Side-chain swaps in a nanobody directed at an AlpA family regulator

The target was an AlpA family transcriptional regulator from Paracoccaceae.

Target sequence: MDKNRLLSRDEVAEIYGISKRFLETAAMRDASPPAVRLGHRTVRYRVADIEAWIEAQTGTTTDRSGSG

Starting nanobody, numbered sequentially rather than by an antibody scheme: QVQLQESGGGLVQAGGSLRLSCAASAAIDGFFFHGWYRQAPGKERAAAAAAYRSGSTRAADSVKGRFTISRDNAKNTVYLQMNSLKPEDTAVYYCAAARFDDSIRQYWGQGTQVTVSS

The two are predicted to dock like this:
Amino acid sequence: MDKNRLLSRDEVAEIYGISKRFLETAAMRDASPPAVRLGHRTVRYRVADIEAWIEAQTGTTTDRSGSG
Amino acid sequence: QVQLQESGGGLVQAGGSLRLSCAASAAIDGFFFHGWYRQAPGKERAAAAAAYRSGSTRAADSVKGRFTISRDNAKNTVYLQMNSLKPEDTAVYYCAAARFDDSIRQYWGQGTQVTVSS
């Protein structure tokens, strides 16, 4: 998948299994994936940022070249 | 609670191959991340390979082109194919997985020893 592709919340949920509800309420939990705002109501997620965030949430210590 | 069990480790000569297996006690199609980590004597545990639910994979620079991670959802198993093994690949290899359950939950196996002799 293109690492610069921007995904909707629905696409993130379908591809990665991270619930849309989690993404919608992420600001309230101080543990949200980085987001890109496109216009007034449009929120997107870059594939590279989602995958880096996933690895940061899952792994313990990784070397600096692997941290994303 | 999900359990992960590694197998397939052992002693192998340099240039050889091994395939590690990580069997999960639950279906793996819901996991958004699988990783293989390794810890060599006197070193910190470091990522070797990762697979995402998207189908994307990543390998550390030191093993790129030699190690391939794969998933078999029907067998609830994740594999690490290790080719062209070198003595510096000697380590305990750990399987890790993550899924979403109200928050991100991570699971780790106990590790399997891989020893590469010259």
């Amino acid at each position: 998948m293109d690492k610069n592709r921007l995904l909707s919340r629905d696409e993130v949920a379908e591809i990665y299994g991270i619930s849309k509800r989690f993404l919608e309420t992420a600001a309230m939990r101080d543990a949200s994936p980085p987001a890109v705002r496109l216009g007034h109501r449009t929120v997107r997620y870059r594939v590279a940022d989602i995958e880096a965030w996933i690895e940061a949430q899952t792994g313990t210590t990784t070397d600096r070249s692997g941290s994303g | 609670q999900v359990q992960l069990q590694e197998s397939g480790g052992g002693l192998v000569q340099a240039g050889g191959s091994l395939r590690l297996s990580c069997a999960a006690s639950a279906a793996i199609d819901g996991f958004f991340f699988h990783g293989w980590y390794r810890q060599a004597p006197g070193k910190e545990r470091a990522a070797a390979a990762a697979a995402y639910r998207s189908g994307s994979t990543r390998a550390a620079d030191s093993v790129k082109g030699r190690f391939t991670i794969s998933r078999d959802n029907a067998k609830n198993t994740v594999y690490l194919q290790m080719n062209s093994l070198k003595p510096e690949d000697t380590a305990v290899y750990y399987c890790a997985a993550a899924r979403f359950d109200d928050s991100i939950r991570q699971y780790w196996g106990q590790g399997t020893q891989v020893t590469v002799s010259s």

All structures and effects on binding described here were computed, and none has been tested in an experiment.

In the first round, Ser56Thr and Arg58Val were made together in the binder's CDR2, and computed binding went down. Ser56 had formed a hydrogen bond with target Glu51, and Arg58 a salt bridge with target Glu55. The variant could not be placed reliably on the target. Valine cannot pair with a carboxylate, which offered a likely reason, although the swaps were not separated. The starting design remained the template, the design on which further swaps were made.

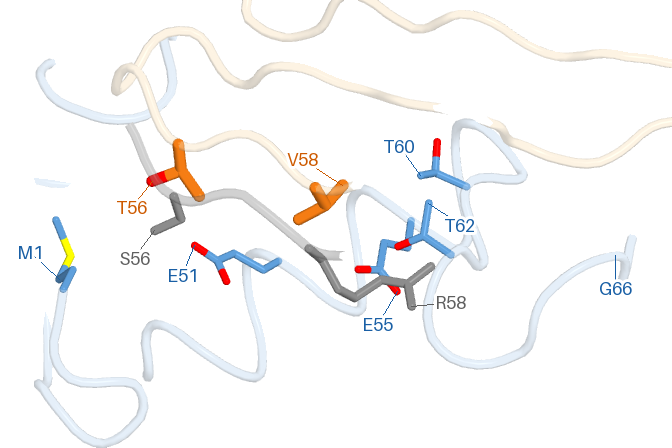
Ser56Thr and Arg58Val, with old side chains in gray, new ones in orange and target residues, including Glu51 and Glu55, in blue. Dashes in these pictures mark polar contacts in a single prediction; a bond that most other predictions lack is treated as absent in the text.

The second round combined Ser54Gly with Ser56Gly and was computed to be unfavorable. Both serines had been hydrogen bonded to target Glu51, and Ser54 had also rested against target Tyr16. No dependable pose emerged. Glycine has no hydroxyl and makes a loop more flexible, and either effect could have contributed.

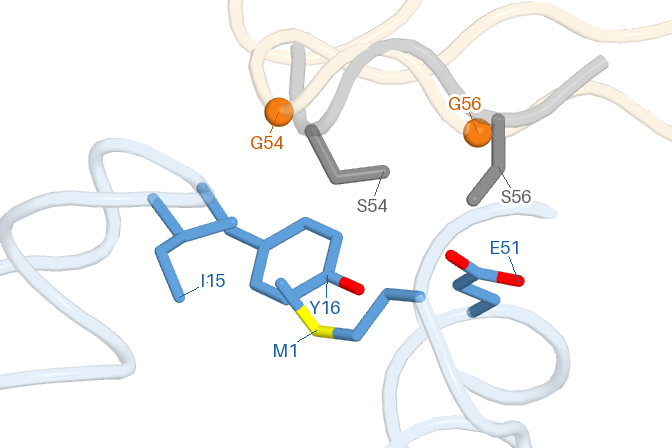
Ser54Gly and Ser56Gly beside target Ile15, Tyr16 and Glu51.

Round three tried Ala98Ile in CDR3, which left computed binding essentially unchanged. Alanine had reached only target Thr58, whereas isoleucine also met Ile54 and Gln57 on the same target helix. Binder Tyr37, in the framework, gained packing and a hydrogen bond with target Thr58. The added contacts brought no clear benefit, and the swap was not kept.

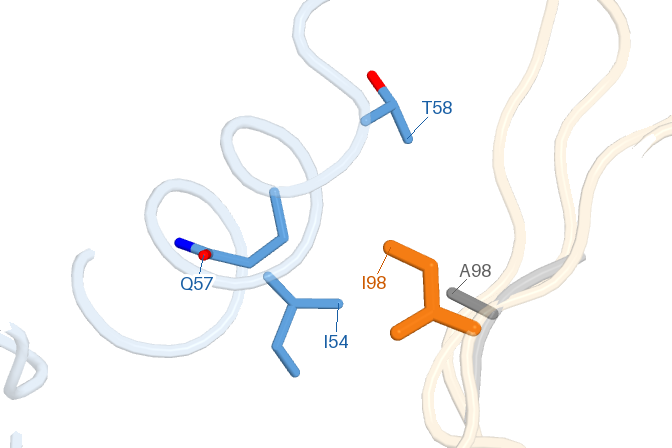
Ala98Ile with target Ile54, Gln57 and Thr58.

With Ala98Leu, in round four, computed binding went up sharply. Leucine extended the contact from target Thr58 to Ile54 and Gln57, and binder Tyr37 again engaged target Thr58. Target Tyr16 gained binder Tyr52 as a partner and lost Phe32, while binder Ser54 gave up its hydrogen bond to target Glu51. Since isoleucine had reached the same residues, the identity of the partners did not explain the difference. Leucine, which branches farther from the backbone, may have fitted the helix surface more comfortably. This variant became the template.

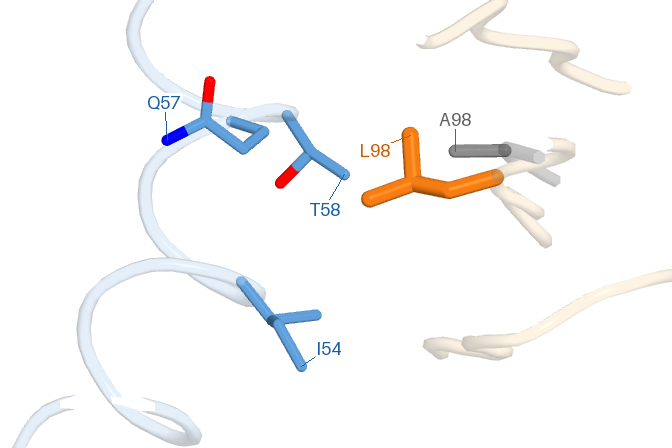
Ala98Leu with target Ile54, Gln57 and Thr58.

Round five introduced Asp102Gly in CDR3, and the variant was predicted to bind more weakly. The aspartate had made no lasting contact with the target. Glycine only grazed target Phe22, against which binder Ile104 now packed. These contacts did not account for the decline, though a looser loop might have.

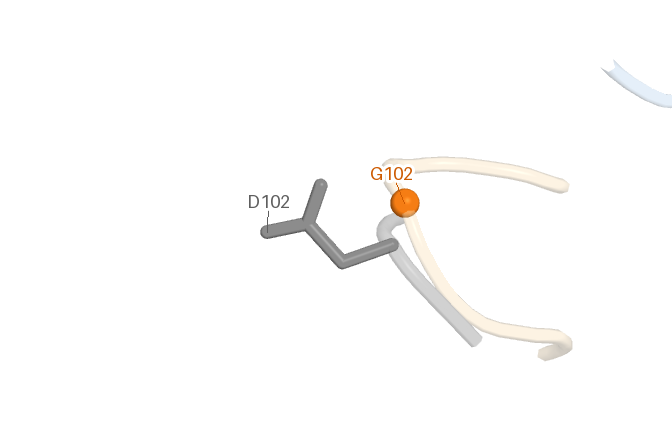
Asp102Gly, with no target residue near enough to be drawn.

In round six, Phe33Tyr, Arg53Lys and Asp102Gly together were computed to be neutral. Tyr33, in CDR1, covered target Ile54, Glu55 and Thr58 as phenylalanine had. Lys53 kept the arginine's contact with target Tyr16 but not with Ile15. Gly102 had no steady partner, and binder Ile104 again reached target Phe22. The other swaps apparently offset the cost of the glycine, but the template was retained.

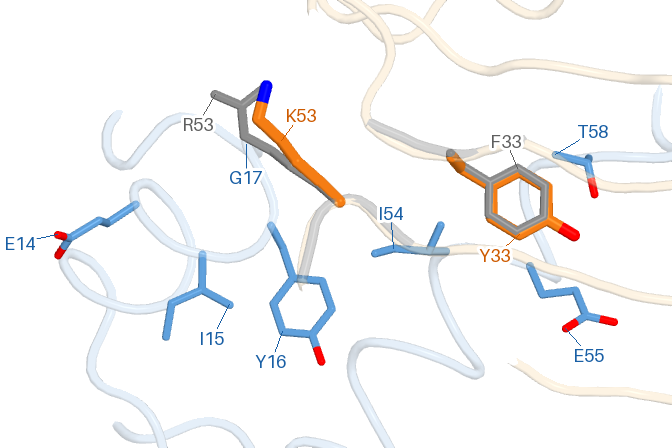
Phe33Tyr and Arg53Lys among target residues including Ile15, Tyr16, Ile54, Glu55 and Thr58.

Round seven paired Phe33Tyr with Asp102Gly, and computed binding went up. The ring at position 33 still lay on target Ile54, Glu55 and Thr58, and Gly102 brushed target Phe22. Binder Ile104 packed against that phenylalanine, binder Ser54 recovered its hydrogen bond to target Glu51, and Leu98 lost touch with target Gln57. Comparison with round five pointed to the tyrosine as the source of the gain, perhaps because its hydroxyl suited a partly polar surface. Comparison with round six implied that Arg53Lys had been a burden in this background. Tyr33 and Gly102 both entered the template.

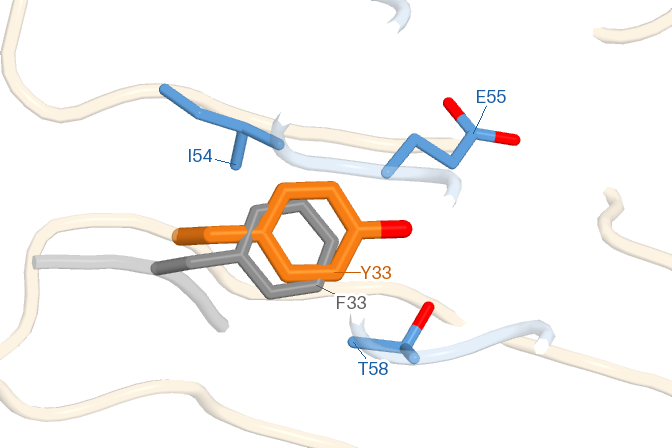
Phe33Tyr with target Ile54, Glu55 and Thr58.

Gln106Leu, in round eight, made no appreciable difference to computed binding and was set aside. Either side chain at this CDR3 position leaned on target Thr58, suggesting that the amide was dispensable. Binder Leu98 traded target Thr58 for Gln57, and the bond from binder Ser54 to target Glu51 disappeared.

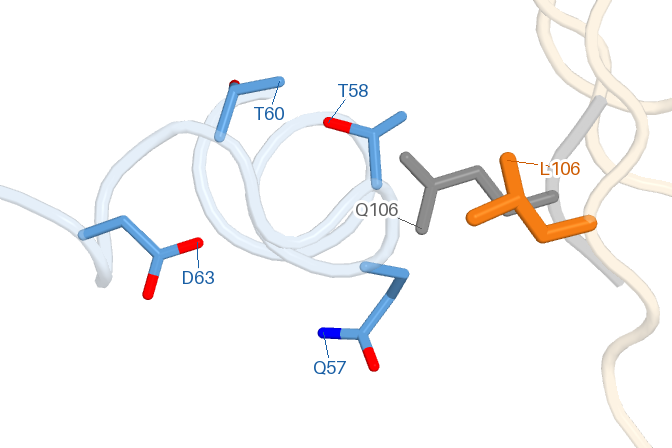
Gln106Leu near target Gln57, Thr58, Thr60 and Asp63.

Round nine brought together Tyr33Phe, Ser56Gly and Ser103Glu, a set computed to be unfavorable. Phe33 kept the tyrosine's partners, position 103 remained in only glancing contact with target Phe22, and binder Leu98 regained target Gln57. The clearest loss was the hydrogen bond from Ser56 to target Glu51. Removing the hydroxyl at either 33 or 56 could have mattered, but no single swap could be blamed.

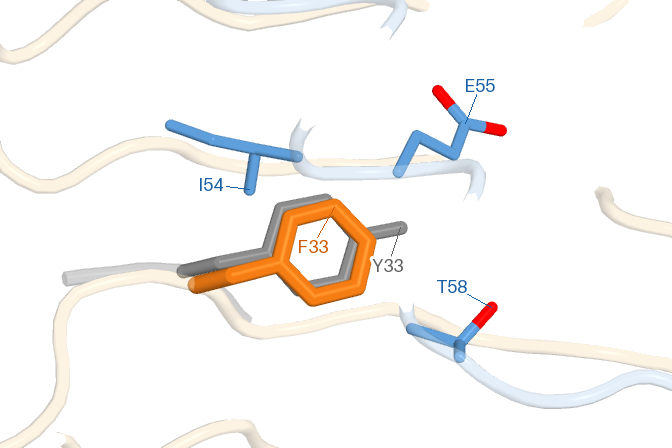
Tyr33Phe with target Ile54, Glu55 and Thr58.

When Ser54Gly was made alone in round ten, computed binding went down. The serine had touched target Met1 and Tyr16 and bonded to Glu51. Glycine instead formed a backbone-to-backbone hydrogen bond with target Ile15, and the binder shifted. Binder Phe32 and Arg58 found new contacts, but Tyr52 lost its hydrogen bonds to target Glu51 and Glu55, and binder Arg53 left target Tyr16. The serine therefore seemed to help hold CDR2 in register.

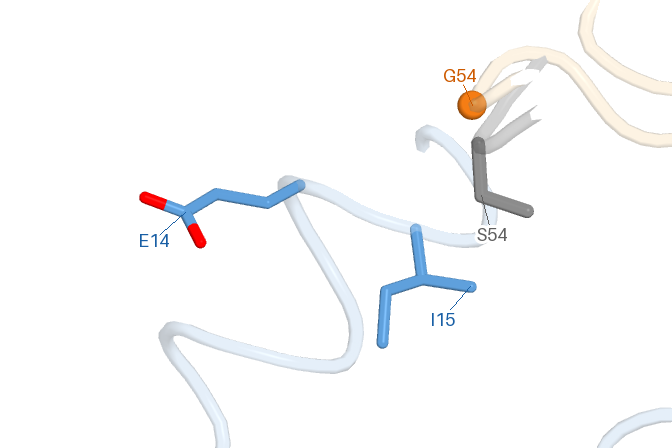
Ser54Gly near target Glu14 and Ile15, with the old binder superimposed on the variant's pose.

The variant of round eleven, carrying Tyr33Lys and Phe100Thr, was predicted to bind far more weakly. Tyr33 had covered target Ile54, Glu55 and Thr58, while Phe100 had spanned the target loop residues Gly17, Ile18 and Ser19 and the helical Phe22. No credible complex was found. Removing aromatic rings from both patches probably cost too much nonpolar packing, though the share of each was unknown.

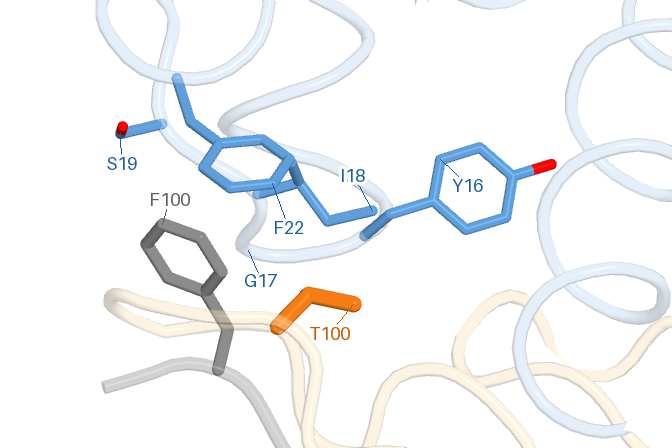
Phe100Thr near target Gly17, Ile18, Ser19 and Phe22, with the variant superimposed on the template's pose.

In round twelve, Tyr52Lys and Ser54Arg sent computed binding steeply down. Tyr52 had packed against target Glu51 and Ile54, with hydrogen bonds to the Glu51 backbone and to Glu55, and Ser54 had sat against target Met1, Tyr16 and Glu51. The variant had no well-defined pose. Positive charges might seem suited to the nearby glutamates, but these long, flexible side chains apparently could not stand in for a ring and a small hydroxyl.

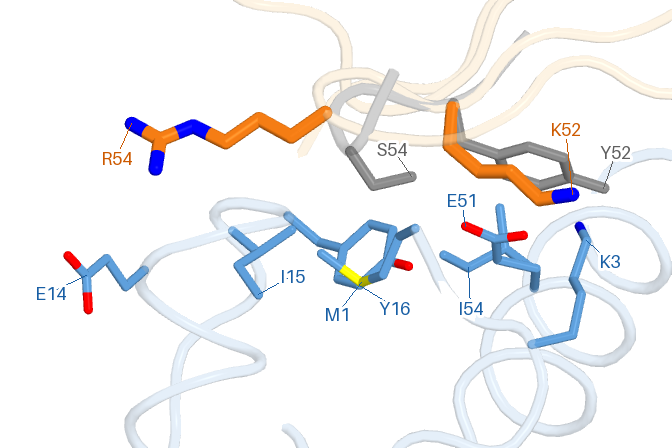
Tyr52Lys and Ser54Arg near target Tyr16, Glu51 and Ile54, with the variant superimposed on the template's pose.

Round thirteen tested Tyr52Asp, which was computed to be strongly unfavorable. Here the loss of the tyrosine alone left the binder's placement uncertain. Aspartate is probably too short and polar to cover target Ile54, and it would have put a negative charge beside target Glu51 and Glu55.

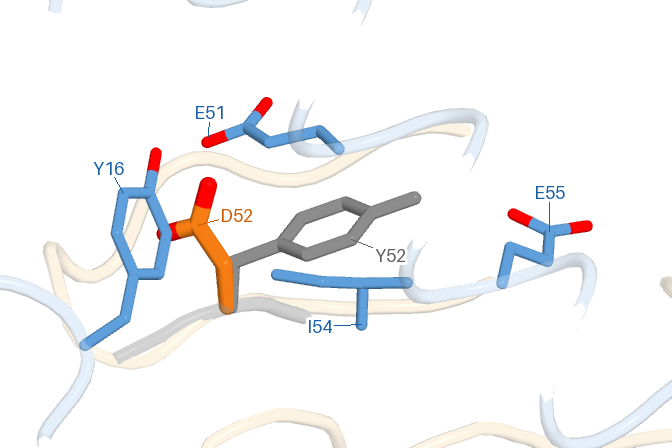
Tyr52Asp near target Tyr16, Glu51, Ile54 and Glu55, with the variant superimposed on the template's pose.

After Gln106Arg in round fourteen, computed binding stayed about level. Arginine kept the contact with target Thr58 and added Gln57, which binder Leu98 also reached, while binder Ser54 lost its bond to target Glu51. Position 106 had now accepted polar, nonpolar and positive side chains with little consequence. The template was unchanged.

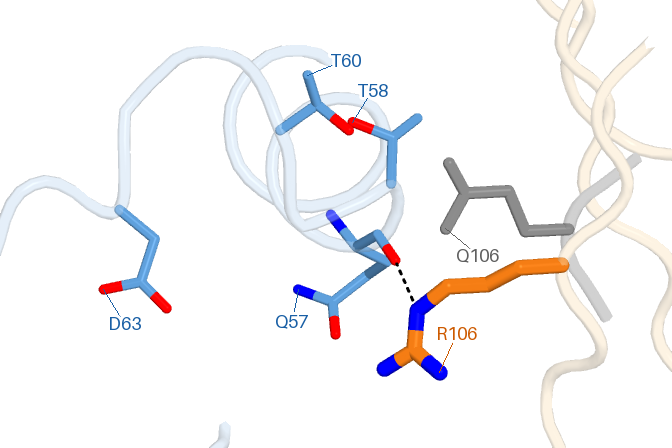
Gln106Arg near target Gln57, Thr58, Thr60 and Asp63.

Round fifteen combined Phe32Ile, Arg53Lys and Gln106Leu, and the result was predicted to bind more tightly. Phe32 had touched target Tyr16, Ile18 and Ile54, whereas Ile32 settled on target Gly17 and Ile18. Lys53 lacked the arginine's hydrogen bond to the backbone of target Tyr16 but lay along Tyr16 and Gly17, and Leu106 stayed on target Thr58. Binder Ser54 exchanged its bond to target Glu51 for a backbone bond with target Ile15. Binder Leu98 regained target Gln57, and Ile104 left target Phe22.

A smaller residue at 32 may have let the binder sit better against the target loop. That swap was never made alone, however, and although Lys53 and Leu106 had not helped earlier, the gain could be assigned only to the combination. All three were carried into the template.

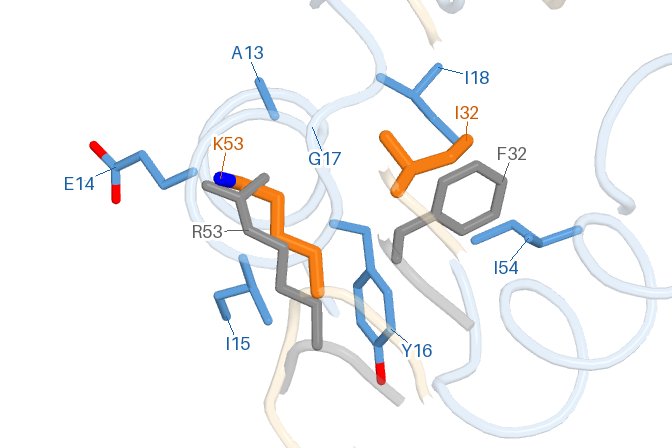
Arg53Lys and Phe32Ile among target residues including Ile15, Tyr16, Gly17, Ile18 and Ile54.

With Tyr33Arg and Tyr52Arg, in round sixteen, computed binding went down by a wide margin. Both rings had packed around target Ile54 and contacted Glu55, and without them no trustworthy pose was obtained. As in round twelve, positive charge near the glutamates seemed a poor substitute for aromatic surface.

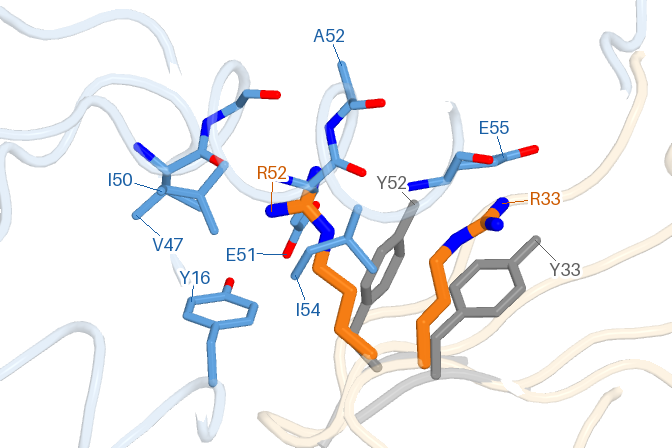
Tyr52Arg and Tyr33Arg near target Glu51, Ile54 and Glu55, with the variant superimposed on the template's pose.

Round seventeen joined Tyr52Phe to Leu98Ile, with little net effect on predicted binding. Phe52 retained the packing against target Tyr16, Glu51 and Ile54 but lost the tyrosine's hydrogen bonds. Ile98 reached only target Ile54, where leucine had also met Gln57 and Thr58. In possible compensation, binder Ile32 gained target Ile54 and binder Tyr33 bonded to target Glu55. Leucine's earlier advantage over isoleucine thus appeared to depend on its surroundings. Neither swap was adopted.

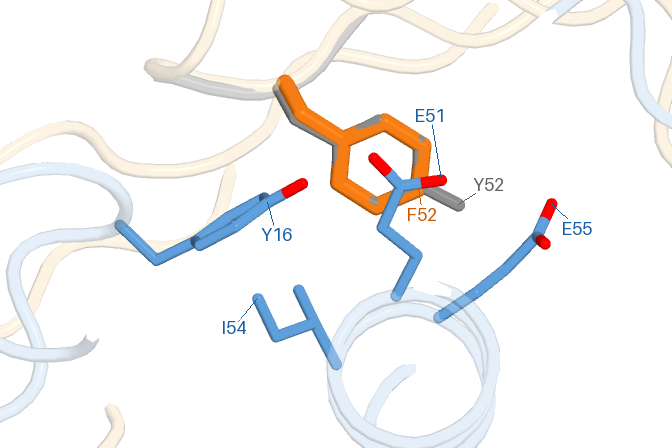
Tyr52Phe with target Tyr16, Glu51, Ile54 and Glu55.

Tyr52Phe by itself, in round eighteen, was also computed to be neutral. The ring kept its partners, the hydrogen bonds to target Glu51 and Glu55 were lost, and binder Tyr33 again took up a bond with Glu55. Set beside the charged replacements, this suggested that the ring mattered more than the hydroxyl at position 52. The template kept its tyrosine.

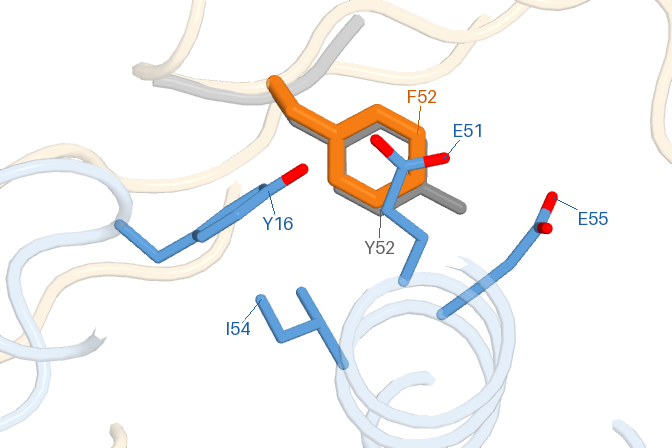
Tyr52Phe beside target Tyr16, Glu51, Ile54 and Glu55.

Round nineteen paired Tyr52Phe with Leu106Asp, and this design was predicted to bind much more weakly. The binder adopted a different pose, with Phe52 moved to target Asp30, Ala31 and Gln57, and Asp106 hydrogen bonded to target Ser19 instead of resting on Thr58. Because Tyr52Phe alone had been neutral, the aspartate was implicated, at least in this pairing. Its short, charged side chain may have been costly to shield from water against target Thr58, where glutamine, leucine and arginine could each offer more nonpolar surface.

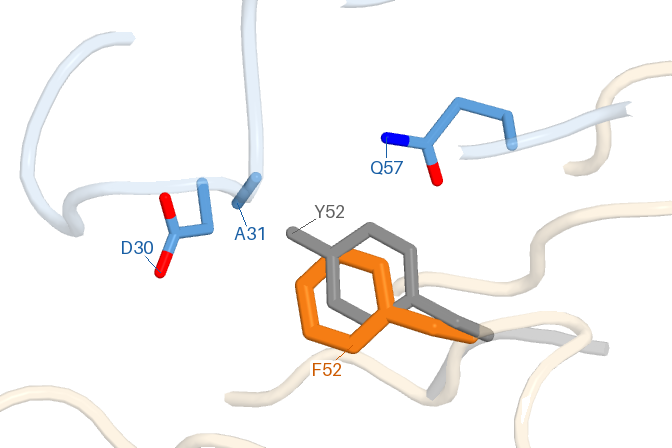
Tyr52Phe near target Asp30, Ala31 and Gln57, with the old binder superimposed on the variant's pose.

The best design was therefore that of round fifteen, which carried Phe32Ile, Phe33Tyr, Arg53Lys, Ala98Leu, Asp102Gly and Gln106Leu. Its interface was modeled with confidence, and it was predicted to bind far more tightly than the starting nanobody.

Final sequence: QVQLQESGGGLVQAGGSLRLSCAASAAIDGFIYHGWYRQAPGKERAAAAAAYKSGSTRAADSVKGRFTISRDNAKNTVYLQMNSLKPEDTAVYYCAALRFDGSIRLYWGQGTQVTVSS

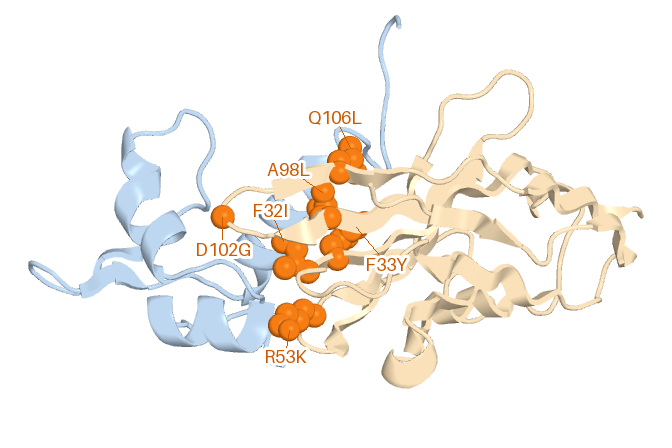
The whole final complex, with the target in pale blue, the binder in pale orange and side chains that differ from the start as orange spheres.

Taken together, the predictions favored a binder that covered the target helix around Ile54 and Thr58 with aromatic and aliphatic side chains: leucine at binder position 98, a ring at 33, preferably tyrosine, and either tyrosine or phenylalanine at 52. Around this core they favored keeping binder Ser54 beside target Ile15 and Tyr16. On the evidence of combined swaps only, they also supported binder Ser56 and Arg58 facing target Glu51 and Glu55, binder Phe100 over target Ile18 and Phe22, and binder Ile32 and Lys53 against the target loop at Gly17. Position 106 accepted glutamine, leucine or arginine. The changes computed to be worth avoiding were aspartate at 106, glycine in place of the CDR2 serines and, most consistently, charged residues in place of the rings at 33 and 52, even where the charge complemented the neighboring glutamates.